# Nanobody design review: bacterial molybdopterin synthase sulfur carrier subunit

The target was the bacterial molybdopterin synthase sulfur carrier subunit: MITIKYFASLKSIAEKEEDSLDIENPISIDQLSDIISKTAPKMGAVIREKKVMISVNQEMASADTIIRDGDEVAFLPPFSGGSI

The starting nanobody, numbered sequentially rather than by an antibody scheme: QLQLVESGGGLVQAGGSMRLSCAASGSLKNSMFGWHRQAPGKQRELVAAIIEGVTLYDDSVKGRFTISRDNTKNTVYLQMNSLKVEDTAVYYCARYDLHGLDDTEYWGQGTQVTVSS

In silico complex, binder last:
């Protein structure tokens, strides 16, 4: 099970403050985006358009980040020019 | 009118420590704060952020830098330890206002940090 937290205006986009997700195998950010899109399509779109900062266990995620069972994922709004 | 005032930058030897301060106008409540840095010829990068008690660090500074805040002084800090020459940059404090759908960003003017060998 992974924990997902949404901050700031992302709470309104996701229509929730936090969620949990059962996964059998480690997943990529793109795979997580697809799963989130099933219940929150606007939030899925925001992730795919790279309009959020993503942390995994309080560490900044990159394109190569893999999410594993027990991880905490947080979605934060980006600073202008800040999410590289 | 600036809403963020950075201070504490300057010259320091490698291995040294320095604390940056970012004084915000008004309450820190309902805001995300971040420290960014930009070295000459490089893209500006997020170094650390703090929101609702959650902190986030770039991998290059994890274990060496600590972001914190003092709500009574409306000030956010970046404690930098074990400084390296590659930490040399202009450091910017940023505030992301979390109210409603009108998220706004505020940036300080930056403070130079120079780490000499």

All structures and outcomes here were computed predictions, and nothing was measured in a lab.

## V to W at position 54, R to W at 95, Y to F at 96 and D to L at 103

Relative to the starting design, these mutations seemed to leave predicted complex formation unaffected. In CDR2, W54 packed against target F7, Q58, A74 and L76, whereas valine had only grazed the first two. In CDR3, F96 kept target F79 but lost P77, while W95 and L103 made little contact. Gains and losses may have cancelled, and none of the mutations was kept.

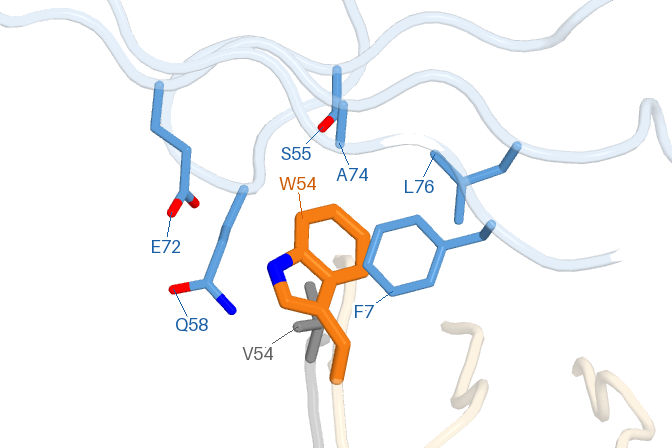
V to W at position 54 near target F7, Q58, A74 and L76, with the old side chain gray, the new one orange and target residues blue. Dashes in these pictures mark polar contacts in a single prediction; some don't hold up in repeat predictions, and the text doesn't count them.

## I to L at position 51

I to L at position 51 was expected to leave affinity intact. Both isomers lay against target F7 and L76, suggesting that either shape suited this hydrophobic patch. I51 stayed.

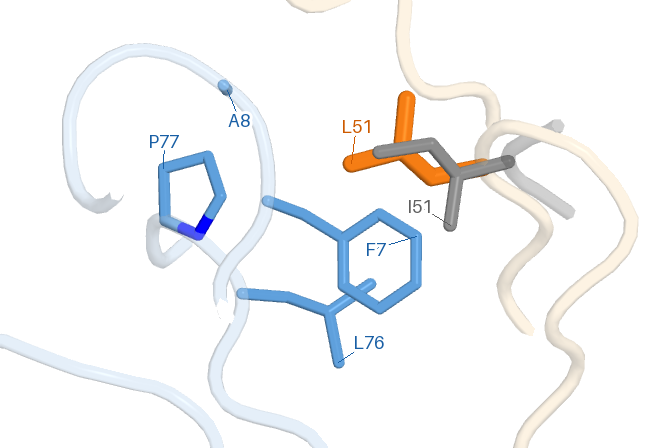
I to L at position 51 beside target F7 and L76.

## T to I at position 55 and D to L at 103

With these mutations, the binder was predicted to hold the target less firmly, and both were dropped. No reliable pose emerged. Isoleucine cannot reproduce T55's side-chain hydrogen bond to target Q58, a plausible cause, although neither mutation was tested alone.

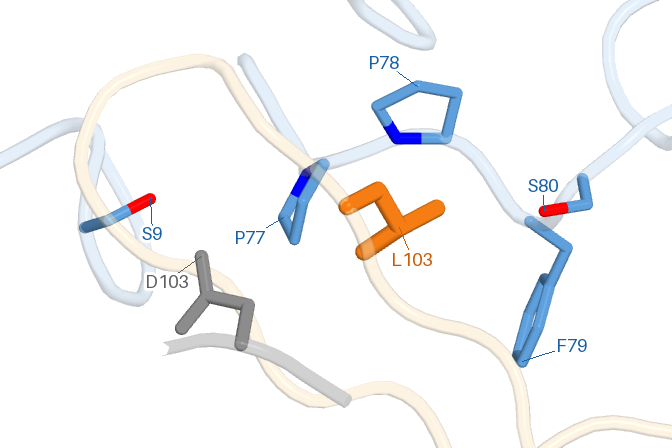
D to L at position 103, laid onto the earlier design's pose near target S9, P78 and F79.

## G to A at position 34

G to A at position 34 loosened the modelled hold on the target and was discarded. This CDR1 glycine had lightly touched target F79. A methyl group may have crowded that ring, but the variant's pose was too uncertain to tell.

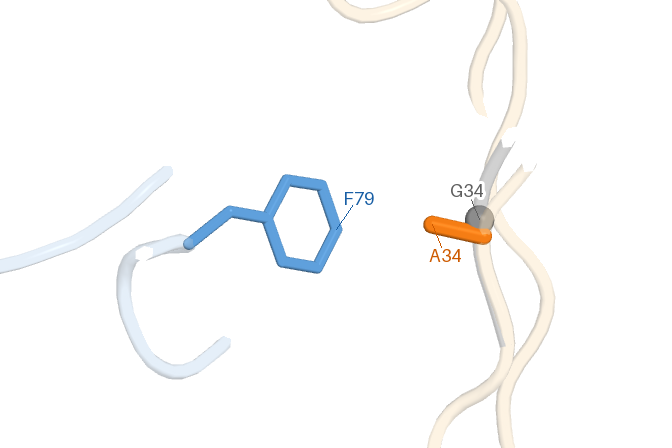
G to A at position 34 beside target F79.

## T to Q at position 55 and D to E at 103

This variant was predicted to associate more readily than the starting design, and both mutations were carried forward. Q55 gave up threonine's hydrogen bond to target Q58, but binder Y57 gained a backbone-to-backbone bond with that residue. The longer E103 reached target S9 for another hydrogen bond. Either mutation could have supplied the benefit.

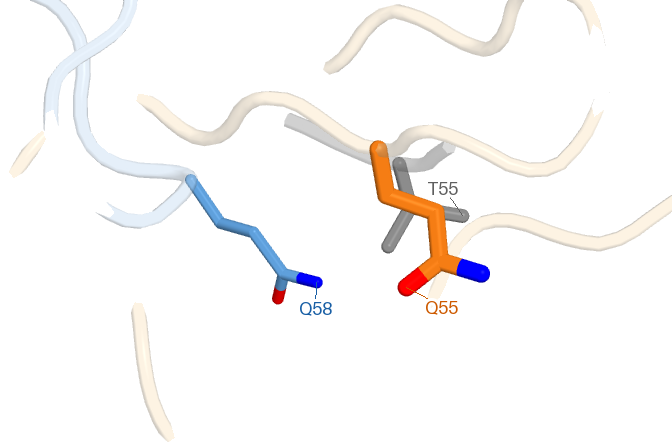
T to Q at position 55 beside target Q58.

## V to L at position 54

Against the best design so far, V to L at position 54 won on predicted affinity and was kept. Valine had packed only against target F7, while leucine also reached L76, probably covering the hydrophobic patch better. Binder E52 and Q55 gained hydrogen bonds to target A8 and Q58, respectively, although E103 lost its bond to target S9.

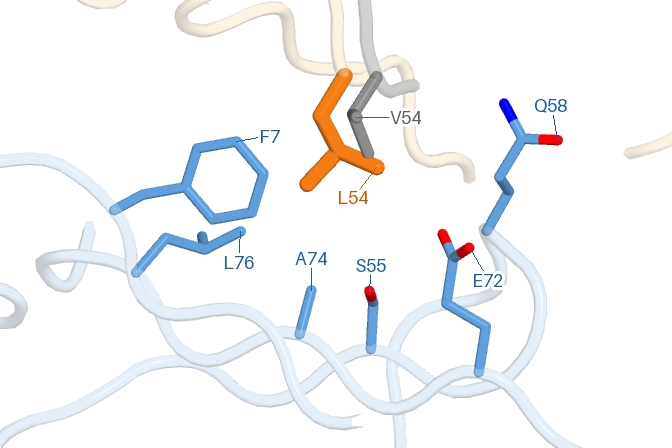
V to L at position 54 near target F7, A74 and L76.

## F to Y at position 33, L to I at 54, Y to V at 57 and G to A at 100

Together, these mutations seemed to disfavor complex formation in the prediction, and none was kept. I54 lost target L76, and V57 lacked the backbone bonds that tyrosine had made with target Q58 and M60. Binder positions 33 and 100 made little contact before or after, so the CDR2 mutations were the likelier causes.

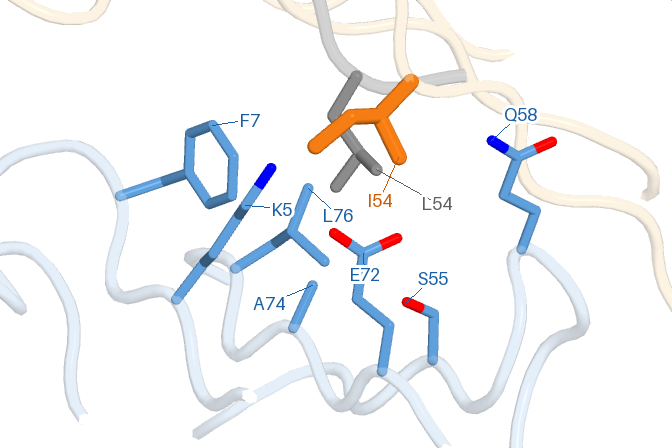
L to I at position 54 near target K5, F7 and L76.

## L to Q at position 54 and E to H at 105

This pair was expected to leave affinity about the same and was not adopted. Q54 retained target F7 but lost L76, and H105 traded packing against target S80 for glancing contact with F79 and G81. The thinner contacts did not explain the tie.

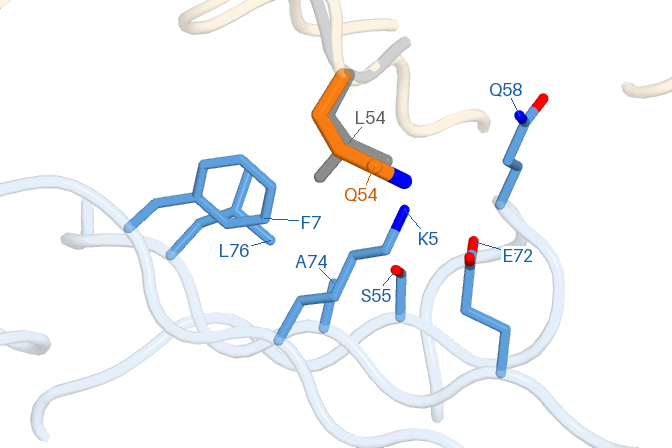
L to Q at position 54 near target F7, Q58 and L76.

## L to I at position 54

With L to I at position 54 alone, the binder was predicted to hold the target far less firmly, so leucine stayed. Isoleucine contacted target F7 and Q58 but missed L76, and the hydrogen bonds gained with leucine disappeared. Since glutamine had also lost these without an evident penalty, branching next to the backbone, shared by isoleucine and valine, may have been the real problem.

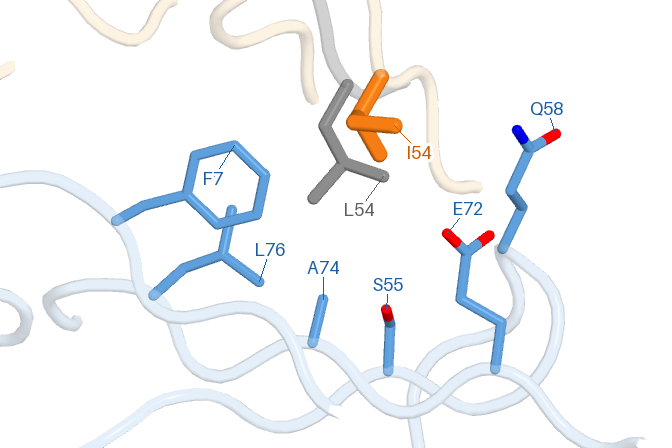
L to I at position 54 near target F7, Q58 and L76.

## Y to K at position 96

Y to K at position 96 made the computed hold far tighter and was carried forward. Lysine still packed against target F79 and added a hydrogen bond to the backbone of P78. Its flexible carbon chain and terminal amine probably suited a loop offering both a ring and a free carbonyl. Binder E103 also regained target S9, and E105 regained target F79.

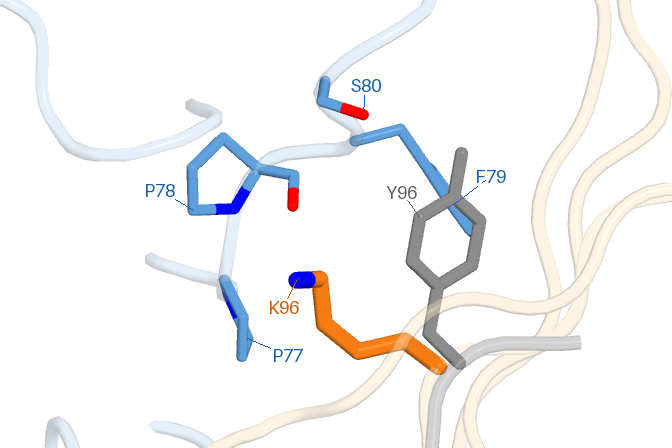
Y to K at position 96 beside target P78 and F79.

## L to G at position 101

With L to G at position 101, the binder was predicted to associate as readily as the best design so far. Neither residue made lasting contact with the target, which probably explained the indifference. L101 stayed.

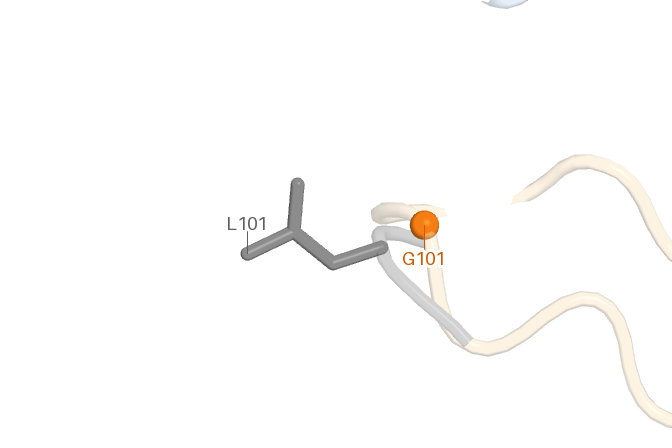
L to G at position 101, with no target residue close enough to draw.

## M to Q at position 32 and E to D at 105

This variant lost on predicted affinity and was set aside. M32 had packed against target M53, L76, P77 and F79. The polar Q32 kept only the F79 packing, though it hydrogen-bonded to the P77 backbone. D105 preserved glutamate's contacts with target F79 and S80, which pointed to position 32 without isolating it.

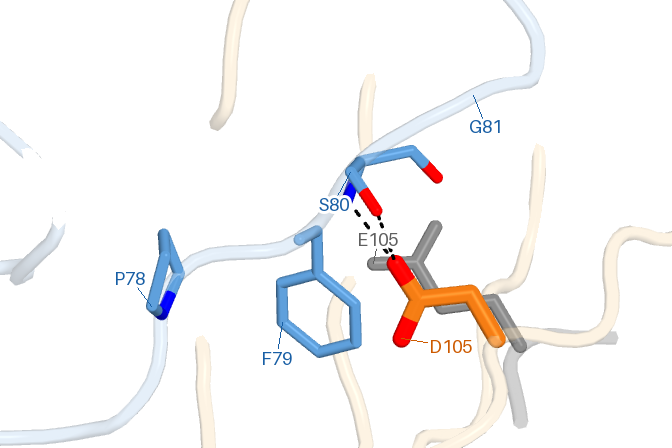
E to D at position 105 beside target F79 and S80.

## I to V at position 51, L to F at 56, R to I at 95 and E to N at 105

Relative to the best design so far, this set seemed to disfavor modelled complex formation and was dropped. V51 and the unchanged L54 both lost target L76. F56 gained target F7 and A74 but left M60, N105 kept only the backbone bond among its contacts with target S80, and I95 stayed peripheral. Any of the losses could have mattered.

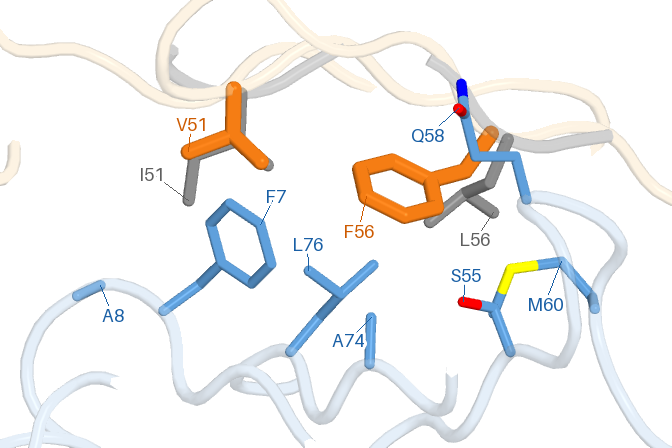
L to F at position 56 and I to V at 51 near target F7, M60 and L76.

## K to H at position 96

K to H at position 96 was expected to lower affinity, so lysine stayed. Histidine kept both the bond to target P78 and the packing against F79, leaving the decline unexplained by contacts. Lysine's flexibility or more dependable positive charge may have counted.

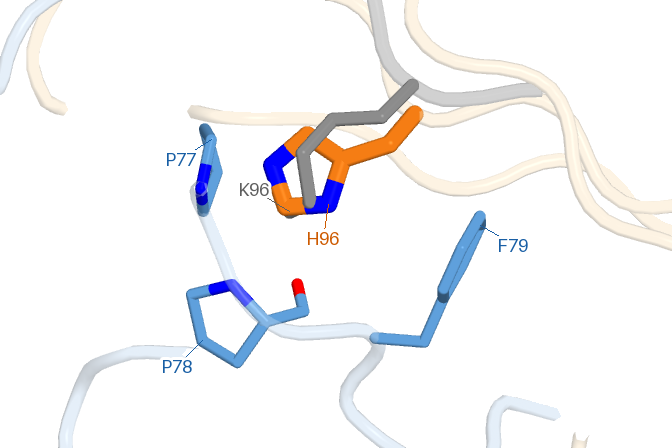
K to H at position 96 beside target P77, P78 and F79.

## A to G at position 49

With A to G at position 49, the modelled binder held the target just as firmly. A faint contact with target F79 vanished, while binder R44 bonded to the target G82 backbone and binder L56 reached target M53. The methyl group appeared dispensable, but A49 stayed.

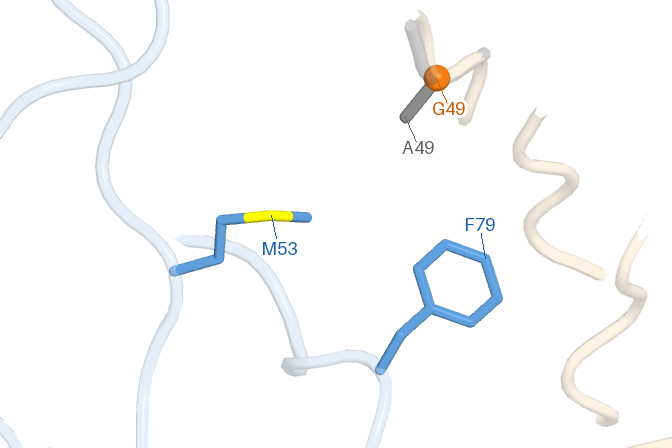
A to G at position 49 near target M53 and F79.

## N to D at position 30, M to L at 32, L to M at 56 and L to F at 98

These mutations left the predicted hold tighter than in the best design so far, and all were kept. M56 added target M53 to leucine's contacts, and F98 added target P77 alongside A8. L32 retained only target F79, and D30 made no stable contact. The new hydrophobic packing may have outweighed the losses at position 32, but no single mutation could be credited.

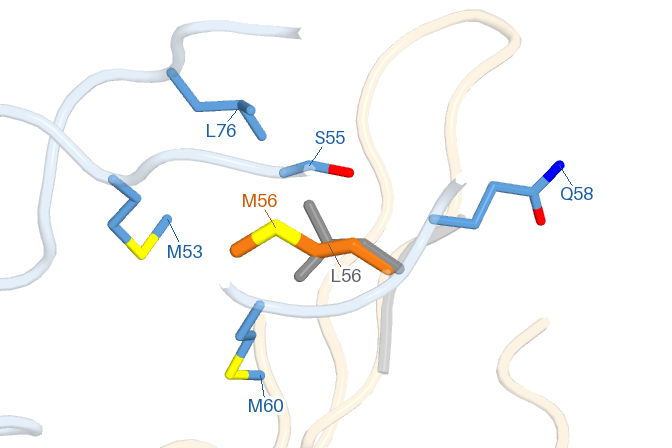
L to M at position 56 near target M53, M60 and L76.

## E to R at position 52, L to W at 54, Y to H at 57 and K to P at 96

This variant was predicted to associate far less readily and was rejected. R52 replaced a salt bridge to target K11 with neighboring positive charges. H57 lost the backbone bonds to target Q58 and M60, and P96 could not donate a hydrogen bond to target P78. W54 packed broadly and bonded to target E72, apparently without making up for those changes.

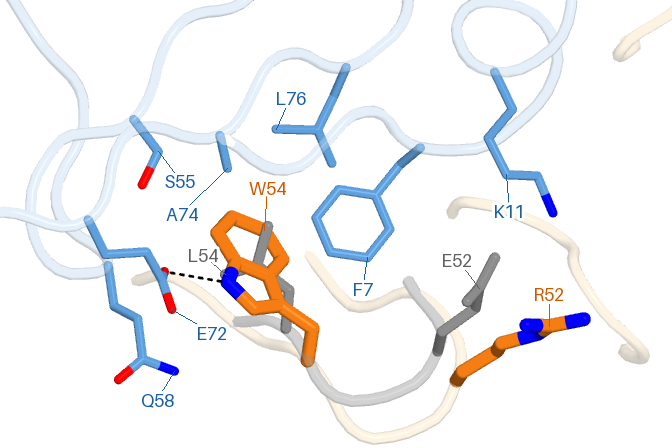
L to W at position 54 and E to R at 52 near target F7, K11 and E72.

## The final design and what the target favored

The best design overall was: QLQLVESGGGLVQAGGSMRLSCAASGSLKDSLFGWHRQAPGKQRELVAAIIEGLQMYDDSVKGRFTISRDNTKNTVYLQMNSLKVEDTAVYYCARKDFHGLDETEYWGQGTQVTVSS

It carried D30, L32, L54, Q55, M56, K96, F98 and E103. Its interface was confidently modelled, and its predicted binding was far better than the starting design's.

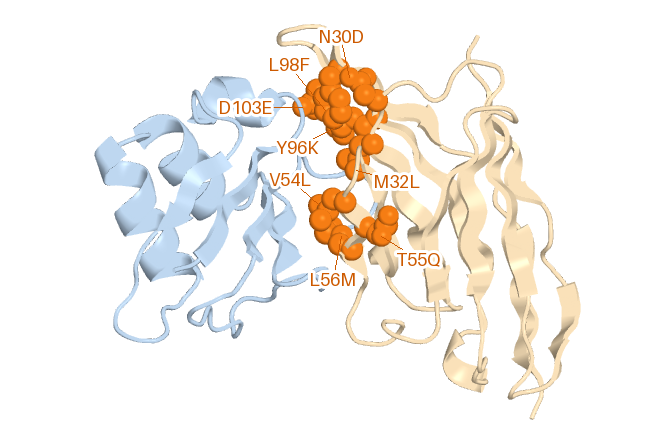
The final complex, with the target pale blue, the binder pale orange and side chains that differ from the start as orange spheres.

The predictions favored surrounding target F79 with binder L32, H36, L46, A94, K96 and E105. The clearest single gain came from lysine at 96, which combined packing with a bond to the target P78 backbone. Nearby, E105 supplied hydrogen bonds to target S80, and the aromatic F98 covered target A8 and P77.

In CDR2, they favored aliphatic side chains at 51 and 54 over target F7 and L76, with either leucine or isoleucine at 51 but leucine at 54. The best design also placed a flexible hydrophobic residue at 56 against target M53 and M60, and paired the Y57 backbone with target Q58 and M60. Binder E52 and K62 complemented the charges of target K11 and E59.

The predictions disfavored isoleucine at binder position 54, alanine in place of G34, and tyrosine or histidine in place of K96. With less certainty, because they came in combinations, they also argued against glutamine at 32, a positive charge at 52, isoleucine at 55 and replacing Y57.